Client: The target is the bacterial 50S ribosomal protein L17, with this sequence: MGYRKLNRYPSHRQMMLRNLVTSLILKEKIVTTEQRAKETRKLADKIITLAKKDDLHSKKIIYSYLLSKEAGKHLEEIKNKFEGRDGGYTRIVNLGERRGDGAKLVILELVKE

The starting binder is: QPKTFRDLERKVSGTPEALDILRQVLEEADIKPDALMPSPEANNVMNYLLRMVAEAEAAAAAEDQ

Structure prediction before any mutation:
Amino acid sequence: MGYRKLNRYPSHRQMMLRNLVTSLILKEKIVTTEQRAKETRKLADKIITLAKKDDLHSKKIIYSYLLSKEAGKHLEEIKNKFEGRDGGYTRIVNLGERRGDGAKLVILELVKE
Amino acid sequence: QPKTFRDLERKVSGTPEALDILRQVLEEADIKPDALMPSPEANNVMNYLLRMVAEAEAAAAAEDQ
Repeated sequence: MGYRKLNRYPSHRQMMLRNLVTSLILKEKIVTTEQRAKETRKLADKIITLAKKDDLHSKKIIYSYLLSKEAGKHLEEIKNKFEGRDGGYTRIVNLGERRGDGAKLVILELVKE
Repeated sequence: QPKTFRDLERKVSGTPEALDILRQVLEEADIKPDALMPSPEANNVMNYLLRMVAEAEAAAAAEDQ
């Protein structure tokens, strides 16, 4: 059981989601399941909203959350493309159901311009 | 028309972003490159990738002007 649920150690799920957000920011398009995409979208929207504030406090939060500095730098380079939006910074494109378990595969992508 | 995912991989190899997406699809769906593809009309993956290639080619042509 480990010591406790005090959030001193990110859970495996939290790390998976941080990895997905980091990859989404860096690559701008990722493939995942529909369920993971919906969760990742929520976190990505929060990170992009913080980037739009463009202050030091928000920058610290962003760089502490993202798992690579390259993703943080890339977000700073593209954040102006989200200025005309107050949310909805991502789009989910259905790729179909995979054989076997029928999970819905999607592309989660950043909406630019 | 590509018949296998390896054929599709070859077709999109000139566009790194499209190749990356295809490789992610193969990994997520546990599809081997030699697997046959469904018909083009039913394959959203192929349609999305070919659109990515067309957009990249158009962007490259615009920069030459």

Consultant: Every structure and effect discussed here comes from computed predictions, and none is measured.

Client: The first mutant combines V25W and A29W in the binder's second helix. Val25 rests against the target's Val31, while Ala29 just grazes its Arg98 and Leu105. What happens?

Consultant: Predicted binding is weaker, and the mutant has no reliable placement on the target. Two tryptophans probably need more room than this face of the helix offers, though either could be responsible.

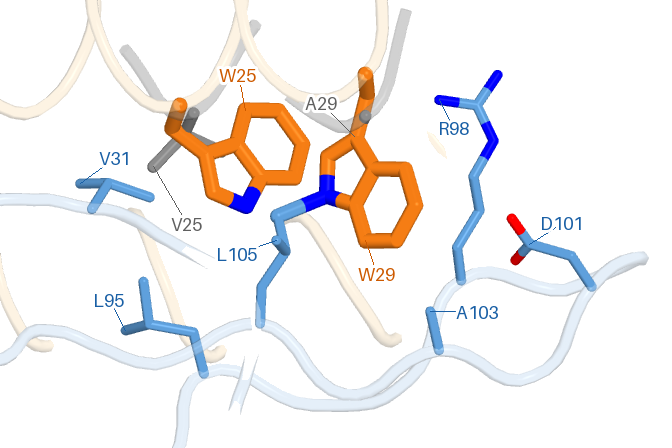
V25W and A29W near the target's Val31, Arg98 and Leu105, with old side chains gray, new ones orange and target residues blue. Only one of the repeated predictions is pictured each time, with dashes for its possible hydrogen bonds; only those that persist from model to model count as bonds in the text.

Client: What about E28D with A29M, again from the start? The binder's Glu28 forms salt bridges with the target's Arg36 and Arg98, hydrogen-bonds to Arg98 through backbone, and lies against Val31 and Leu105.

Consultant: The modelled interface deteriorates sharply, leaving the pose uncertain. Aspartate keeps the charge but is a carbon shorter, so it may not reach the arginines. Methionine might also crowd the spot that alanine only grazed, and the two effects cannot be separated.

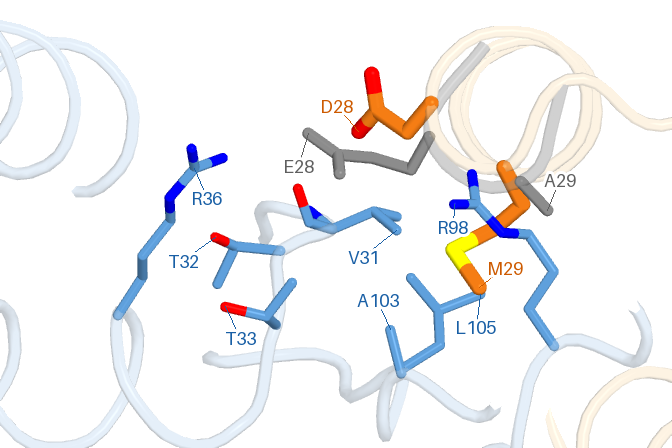
E28D and A29M with the target's Val31, Arg36, Arg98 and Leu105.

Client: And Q24N? The binder's Gln24 touches the target's Val31 and hydrogen-bonds to its backbone.

Consultant: Predicted affinity is lower. Asn24 still touches Val31, but the hydrogen bond is gone, as is the salt bridge from the binder's Glu28 to the target's Arg36. The amide is the same on a shorter stalk, which suggests that reaching this backbone takes glutamine's length.

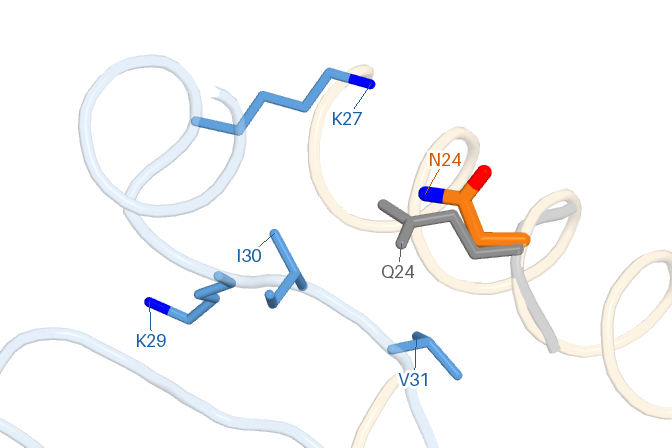
Q24N beside the target's Lys29, Ile30 and Val31.

Client: Next is V12I with A29G. Val12, in the binder's first helix, has no lasting target contact, and Ala29 has its light touch on the target's Arg98 and Leu105.

Consultant: The modelled interface improves, so this mutant becomes the baseline, with both edits carried forward. Ile12 stays off the target and Gly29 still only brushes the same residues, but the binder's Asn44 gains a hydrogen bond to the backbone of the target's Asn94. Losing a methyl group may let the helix settle closer, although neither edit appears alone to confirm that.

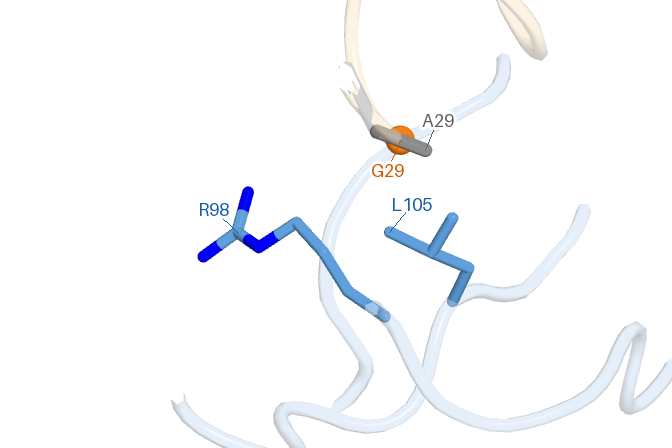
A29G near the target's Arg98 and Leu105.

Client: How does E41L fare? Glu41 is in the binder's third helix and makes no steady contact with the target.

Consultant: Predicted binding is much stronger, and Leu41 joins the baseline. It lies against the target's Leu95 and Gly96. The binder's Asn44 shifts its hydrogen bond from the backbone of the target's Asn94 to that of Leu95, and Gln24 picks up the target's Ile30, while Glu28 gives up its salt bridge to Arg98. Leucine probably covers a nonpolar patch that a charged side chain could not use. Removing an acid near the target's Glu97 may help too.

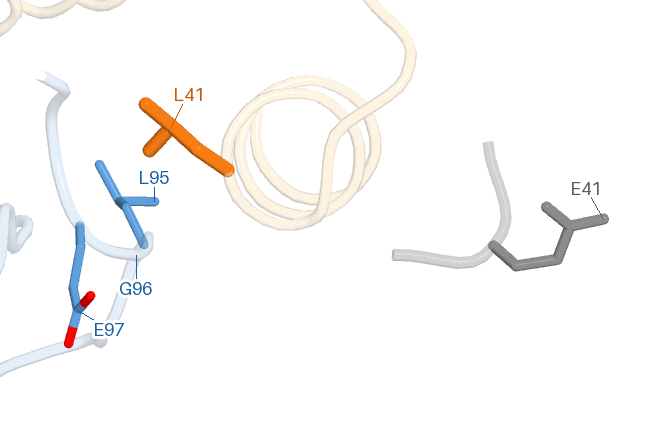
E41L with the target's Leu95, Gly96 and Glu97, the old binder laid onto the new pose.

Client: What of T15V? Thr15 sits in a binder loop, with no regular target contact.

Consultant: Predicted affinity is essentially unchanged, and the baseline keeps threonine. Valine does not engage the target either, so swapping a hydroxyl for a methyl here seems to matter little.

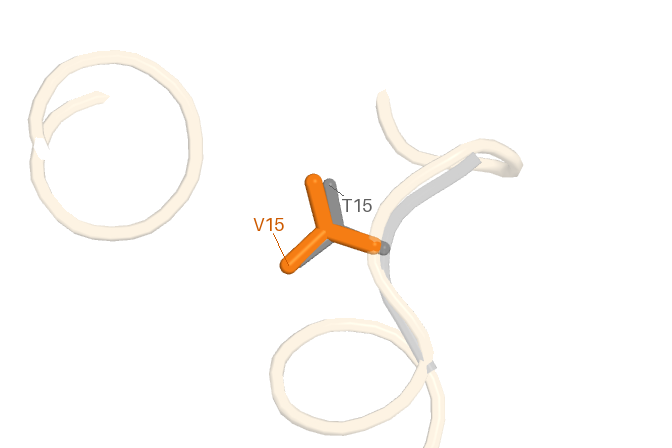
T15V, with no target residue close enough to draw.

Client: Take E9M with A62E, in the binder's first and third helices. Neither original residue holds on to the target.

Consultant: The modelled interface is about as good as before, and neither edit is kept. Both new residues remain clear of the target. The binder's Tyr48 gains some packing with the target's Lys29 and Glu109, with no evident benefit.

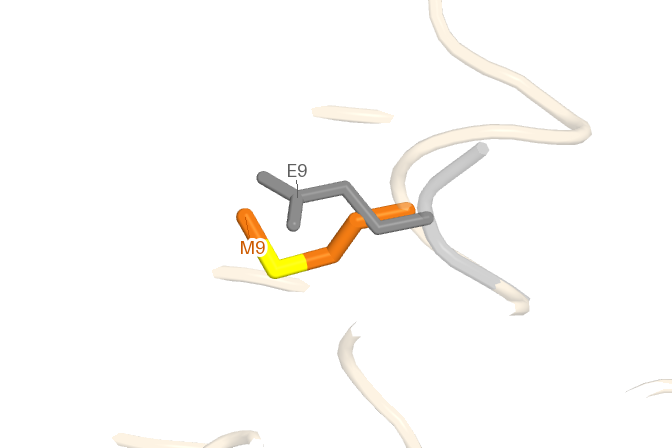
E9M, with no target residue within drawing range.

Client: Now V25E with Y48F. The binder's Val25 leans on the target's Val31. Tyr48, in the third helix, lies over the target's Val93 and Ile107 and hydrogen-bonds to Lys29 and Glu109.

Consultant: Predicted affinity is far lower, and no trustworthy pose emerges. Glutamate would put a charge against a nonpolar valine, while phenylalanine keeps the ring but lacks the hydroxyl for those hydrogen bonds. Either is a plausible cause, so this mutant does not establish what the hydroxyl alone is worth.

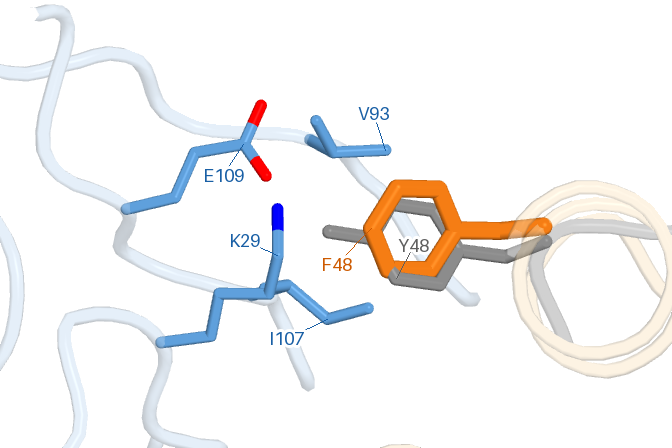
Y48F with the target's Lys29, Val93, Ile107 and Glu109, the mutant laid onto the baseline's pose.

Client: And L50E? Leu50 shares that third helix and has no stable contact with the target.

Consultant: Predicted binding holds about level, so the baseline stands. Glu50 makes no lasting contact either, and the binder's Tyr48 adds packing with the target's Lys29. The charge is probably tolerated because it stays out of the interface.

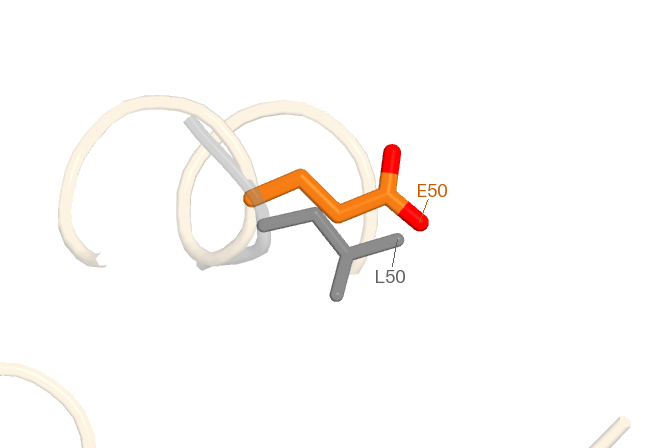
L50E, with no target residue near enough to show.

Client: What does I21F do? Ile21, in the binder's second helix, nestles against the target's Lys29 and Val31.

Consultant: The modelled interface deteriorates badly. Phe21 keeps Val31 and reaches the target's Ile107, but leaves Lys29. The binder's Tyr48 now lies against Lys29 without hydrogen-bonding to it and loses the target's Val93, while Gln24 loses Ile30. The ring seems to intrude on the tyrosine's space, so a larger hydrophobic residue can disturb more than it adds.

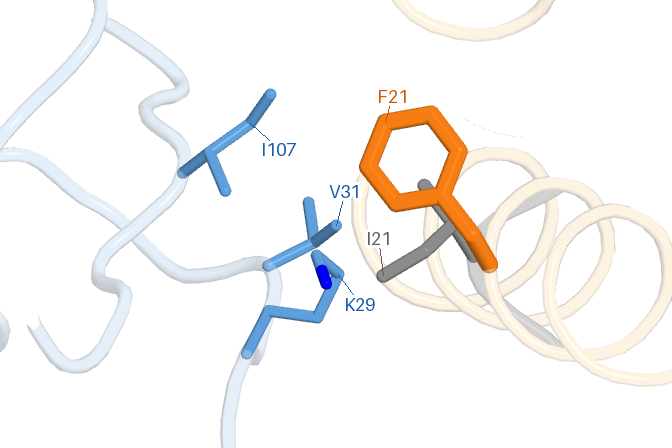
I21F among the target's Lys29, Val31 and Ile107.

Client: Suppose E9M and L50E come together. In the baseline, both binder residues are clear of the target.

Consultant: There is no appreciable change in predicted affinity, and the pair is not adopted. Neither new side chain engages the target, and the binder's Tyr48 again adds packing with the target's Lys29. That fits the earlier mutants carrying these edits.

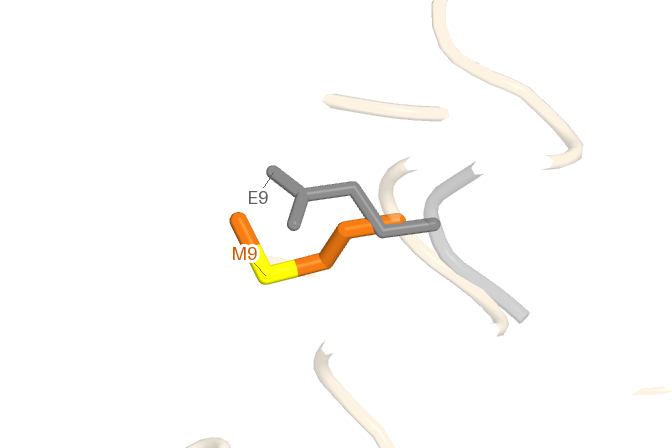
E9M, with no target residue close enough to appear.

Client: How about E63A? Glu63 lies near the binder's C-terminus, without a steady target contact.

Consultant: The modelled interface is much the same, so Glu63 stays. Alanine makes no contact either, and the charge here appears to contribute little to the interface.

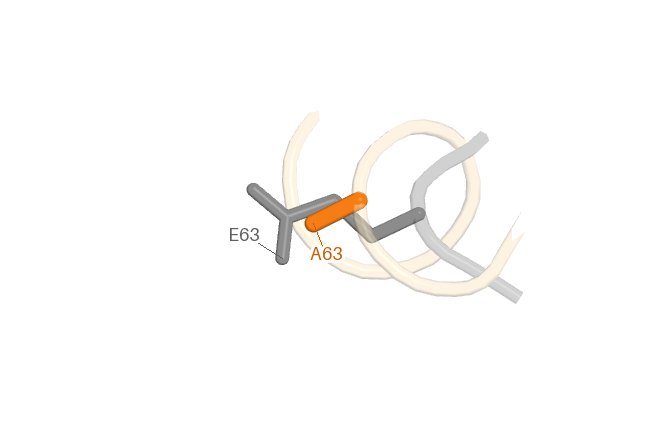
E63A, with no target residue in range to draw.

Client: Then Q24L with L41A. The binder's Gln24 touches the target's Ile30 and Val31 and hydrogen-bonds to the Val31 backbone. Leu41 covers the target's Leu95 and Gly96.

Consultant: Predicted binding is much weaker. Leu24 retains only its packing with Val31, and Ala41 loses touch with the target. The binder's Asp20 loses its salt bridge to the target's Lys27, Ile21 slips off Val31, and Asn44 no longer hydrogen-bonds to Leu95. Glu28 regains its salt bridge with the target's Arg98 and its contact with Leu105, which does not compensate. Leucine's side chain cannot hydrogen-bond and alanine is likely too short for the patch, so both edits may contribute.

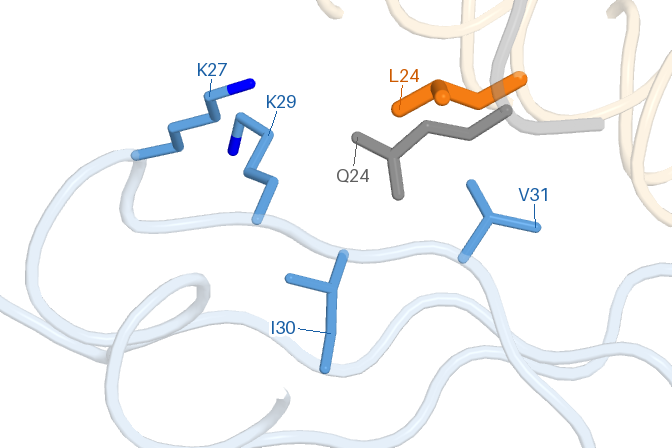
Q24L beside the target's Lys27, Lys29, Ile30 and Val31.

Client: What comes of P40F with V45M? Both are in the binder's third helix, where Pro40 skims the target's Leu95 and Val45 sits firmly against it.

Consultant: Predicted affinity is substantially lower. Phe40 reaches the target's Glu97, while Met45 hardly meets Leu95. The binder's Leu41 loses the target's Gly96, and the hydrogen bonds from Asn44 to Leu95 and from Tyr48 to Lys29 disappear. Glu28 recovers its salt bridge to the target's Arg98, and Tyr48 gains packing with Lys29 and Glu109. The added bulk may shift the helix out of its close fit around Leu95, but I cannot say which edit does more.

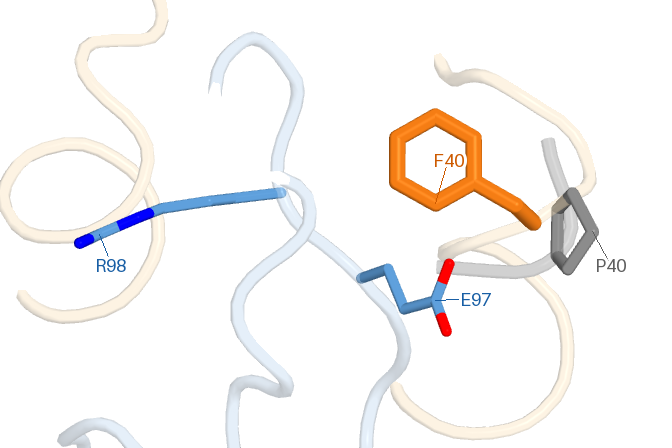
P40F near the target's Glu97 and Arg98.

Client: Consider L41D with Y48H. The binder's Leu41 contacts the target's Leu95 and Gly96, and Tyr48 spans its Val93, Ile107, Lys29 and Glu109.

Consultant: The modelled interface deteriorates severely, and the binder's position becomes unreliable. Aspartate returns an acid to the spot where leucine outperforms glutamate, and histidine offers a smaller, more polar ring than tyrosine. The third helix may be losing its hold at both sites.

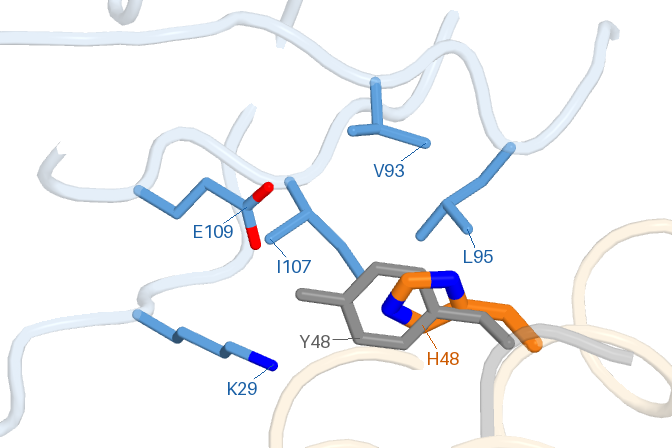
Y48H with the target's Lys29, Val93, Leu95, Ile107 and Glu109.

Client: And K11R? Lys11 is in the binder's first helix and has no persistent target contact.

Consultant: Predicted binding is effectively the same, so lysine remains. Arginine preserves the positive charge and likewise finds no partner on the target.

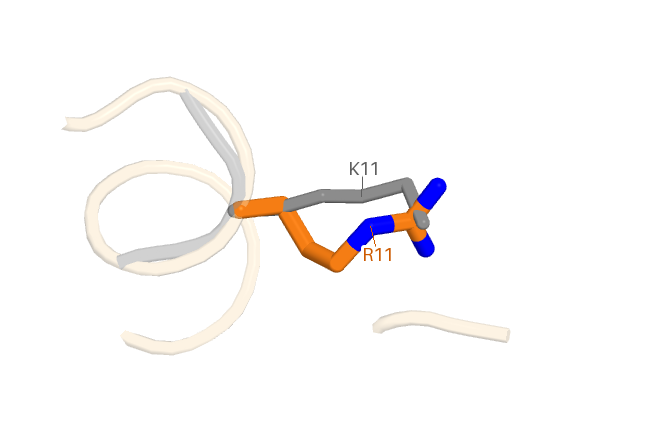
K11R, with no target residue near enough to draw.

Client: What about Y48H alone? The binder's Tyr48 starts with its ring on the target's Val93 and Ile107 and its hydrogen bonds to Lys29 and Glu109.

Consultant: Predicted affinity is lower. His48 keeps only the contact with Ile107, probably because it is too short to cover the nonpolar surface and reach the charged residues as well. The drop is smaller than with L41D included, which suggests the aspartate does harm of its own in that pair.

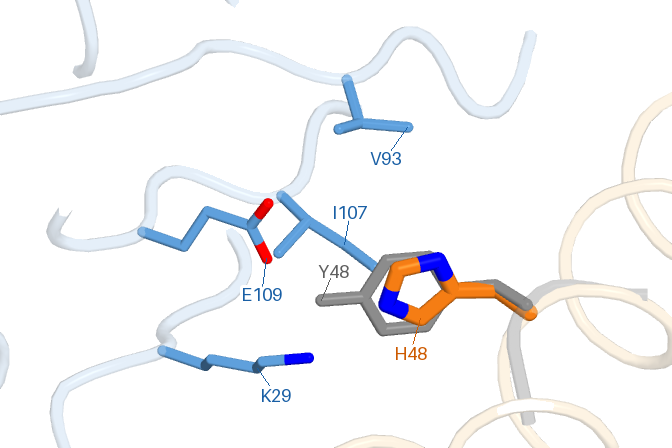
Y48H amid the target's Lys29, Val93, Ile107 and Glu109.

Client: How does Q24Y with P40L turn out? The binder's Gln24 meets the target's Ile30 and Val31, with a hydrogen bond to the latter's backbone, and Pro40 lightly brushes Leu95.

Consultant: Predicted binding is far weaker, with no dependable pose. Tyrosine is probably ill shaped to replace glutamine's hydrogen bond, and leucine could alter the helix near Leu95. The blame cannot be divided, though every mutant that replaces Gln24 or Pro40 fares worse.

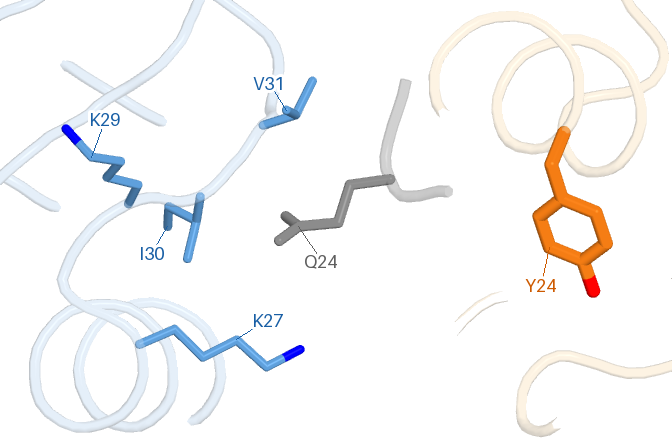
Q24Y with the target's Lys27, Lys29, Ile30 and Val31, the mutant laid onto the baseline's pose.

Client: Which design is best overall?

Consultant: The baseline carrying V12I, A29G and E41L. Its predicted binding is much stronger than the start's, and its interface is modelled with confidence. Its sequence is: QPKTFRDLERKISGTPEALDILRQVLEEGDIKPDALMPSPLANNVMNYLLRMVAEAEAAAAAEDQ

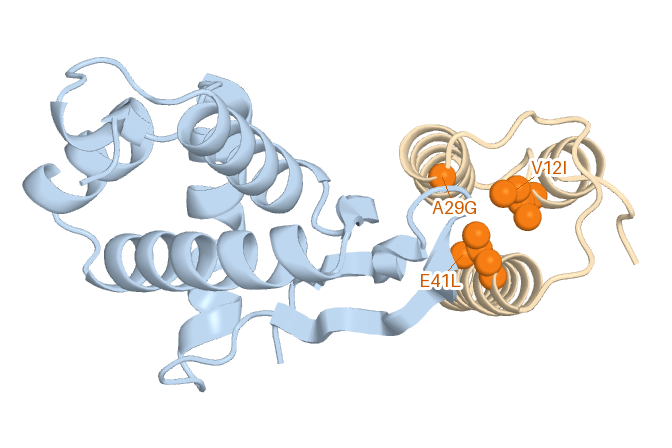
The whole final complex, with the target pale blue, the binder pale orange and side chains that differ from the start as orange spheres.

Client: So what does this target want from a binder?

Consultant: The predictions favor two helices laid across the target's strands, with closely sized side chains. In the binder's second helix, that means compact hydrophobic residues at Ile21 and Val25 against the target's Val31, and Gln24 long enough to hydrogen-bond to its backbone. The binder's Asp20 and Glu28 flank them, pairing with the target's Lys27 and Arg36. A small residue seems to suit binder position 29, though that evidence comes only from paired edits.

In the third helix, the predictions favor a hydrophobic Leu41, the clearest single gain, joining Asn44 and Val45 around the target's Leu95, with Asn44 bonding to its backbone. The binder's Tyr48 supplies a ring for the target's Val93 and Ile107 and a hydroxyl for Lys29 and Glu109, while Met52 also rests on Lys29.

They argue against an aromatic ring at binder position 21, shorter side chains at 24 or 48, and an acid at 41. Paired edits also caution against extra bulk at 25, 29, 40 and 45, charge at 25 and shortening 28. The edits at 9, 11, 15, 50, 62 and 63, all outside the interface, leave predicted affinity about where it was.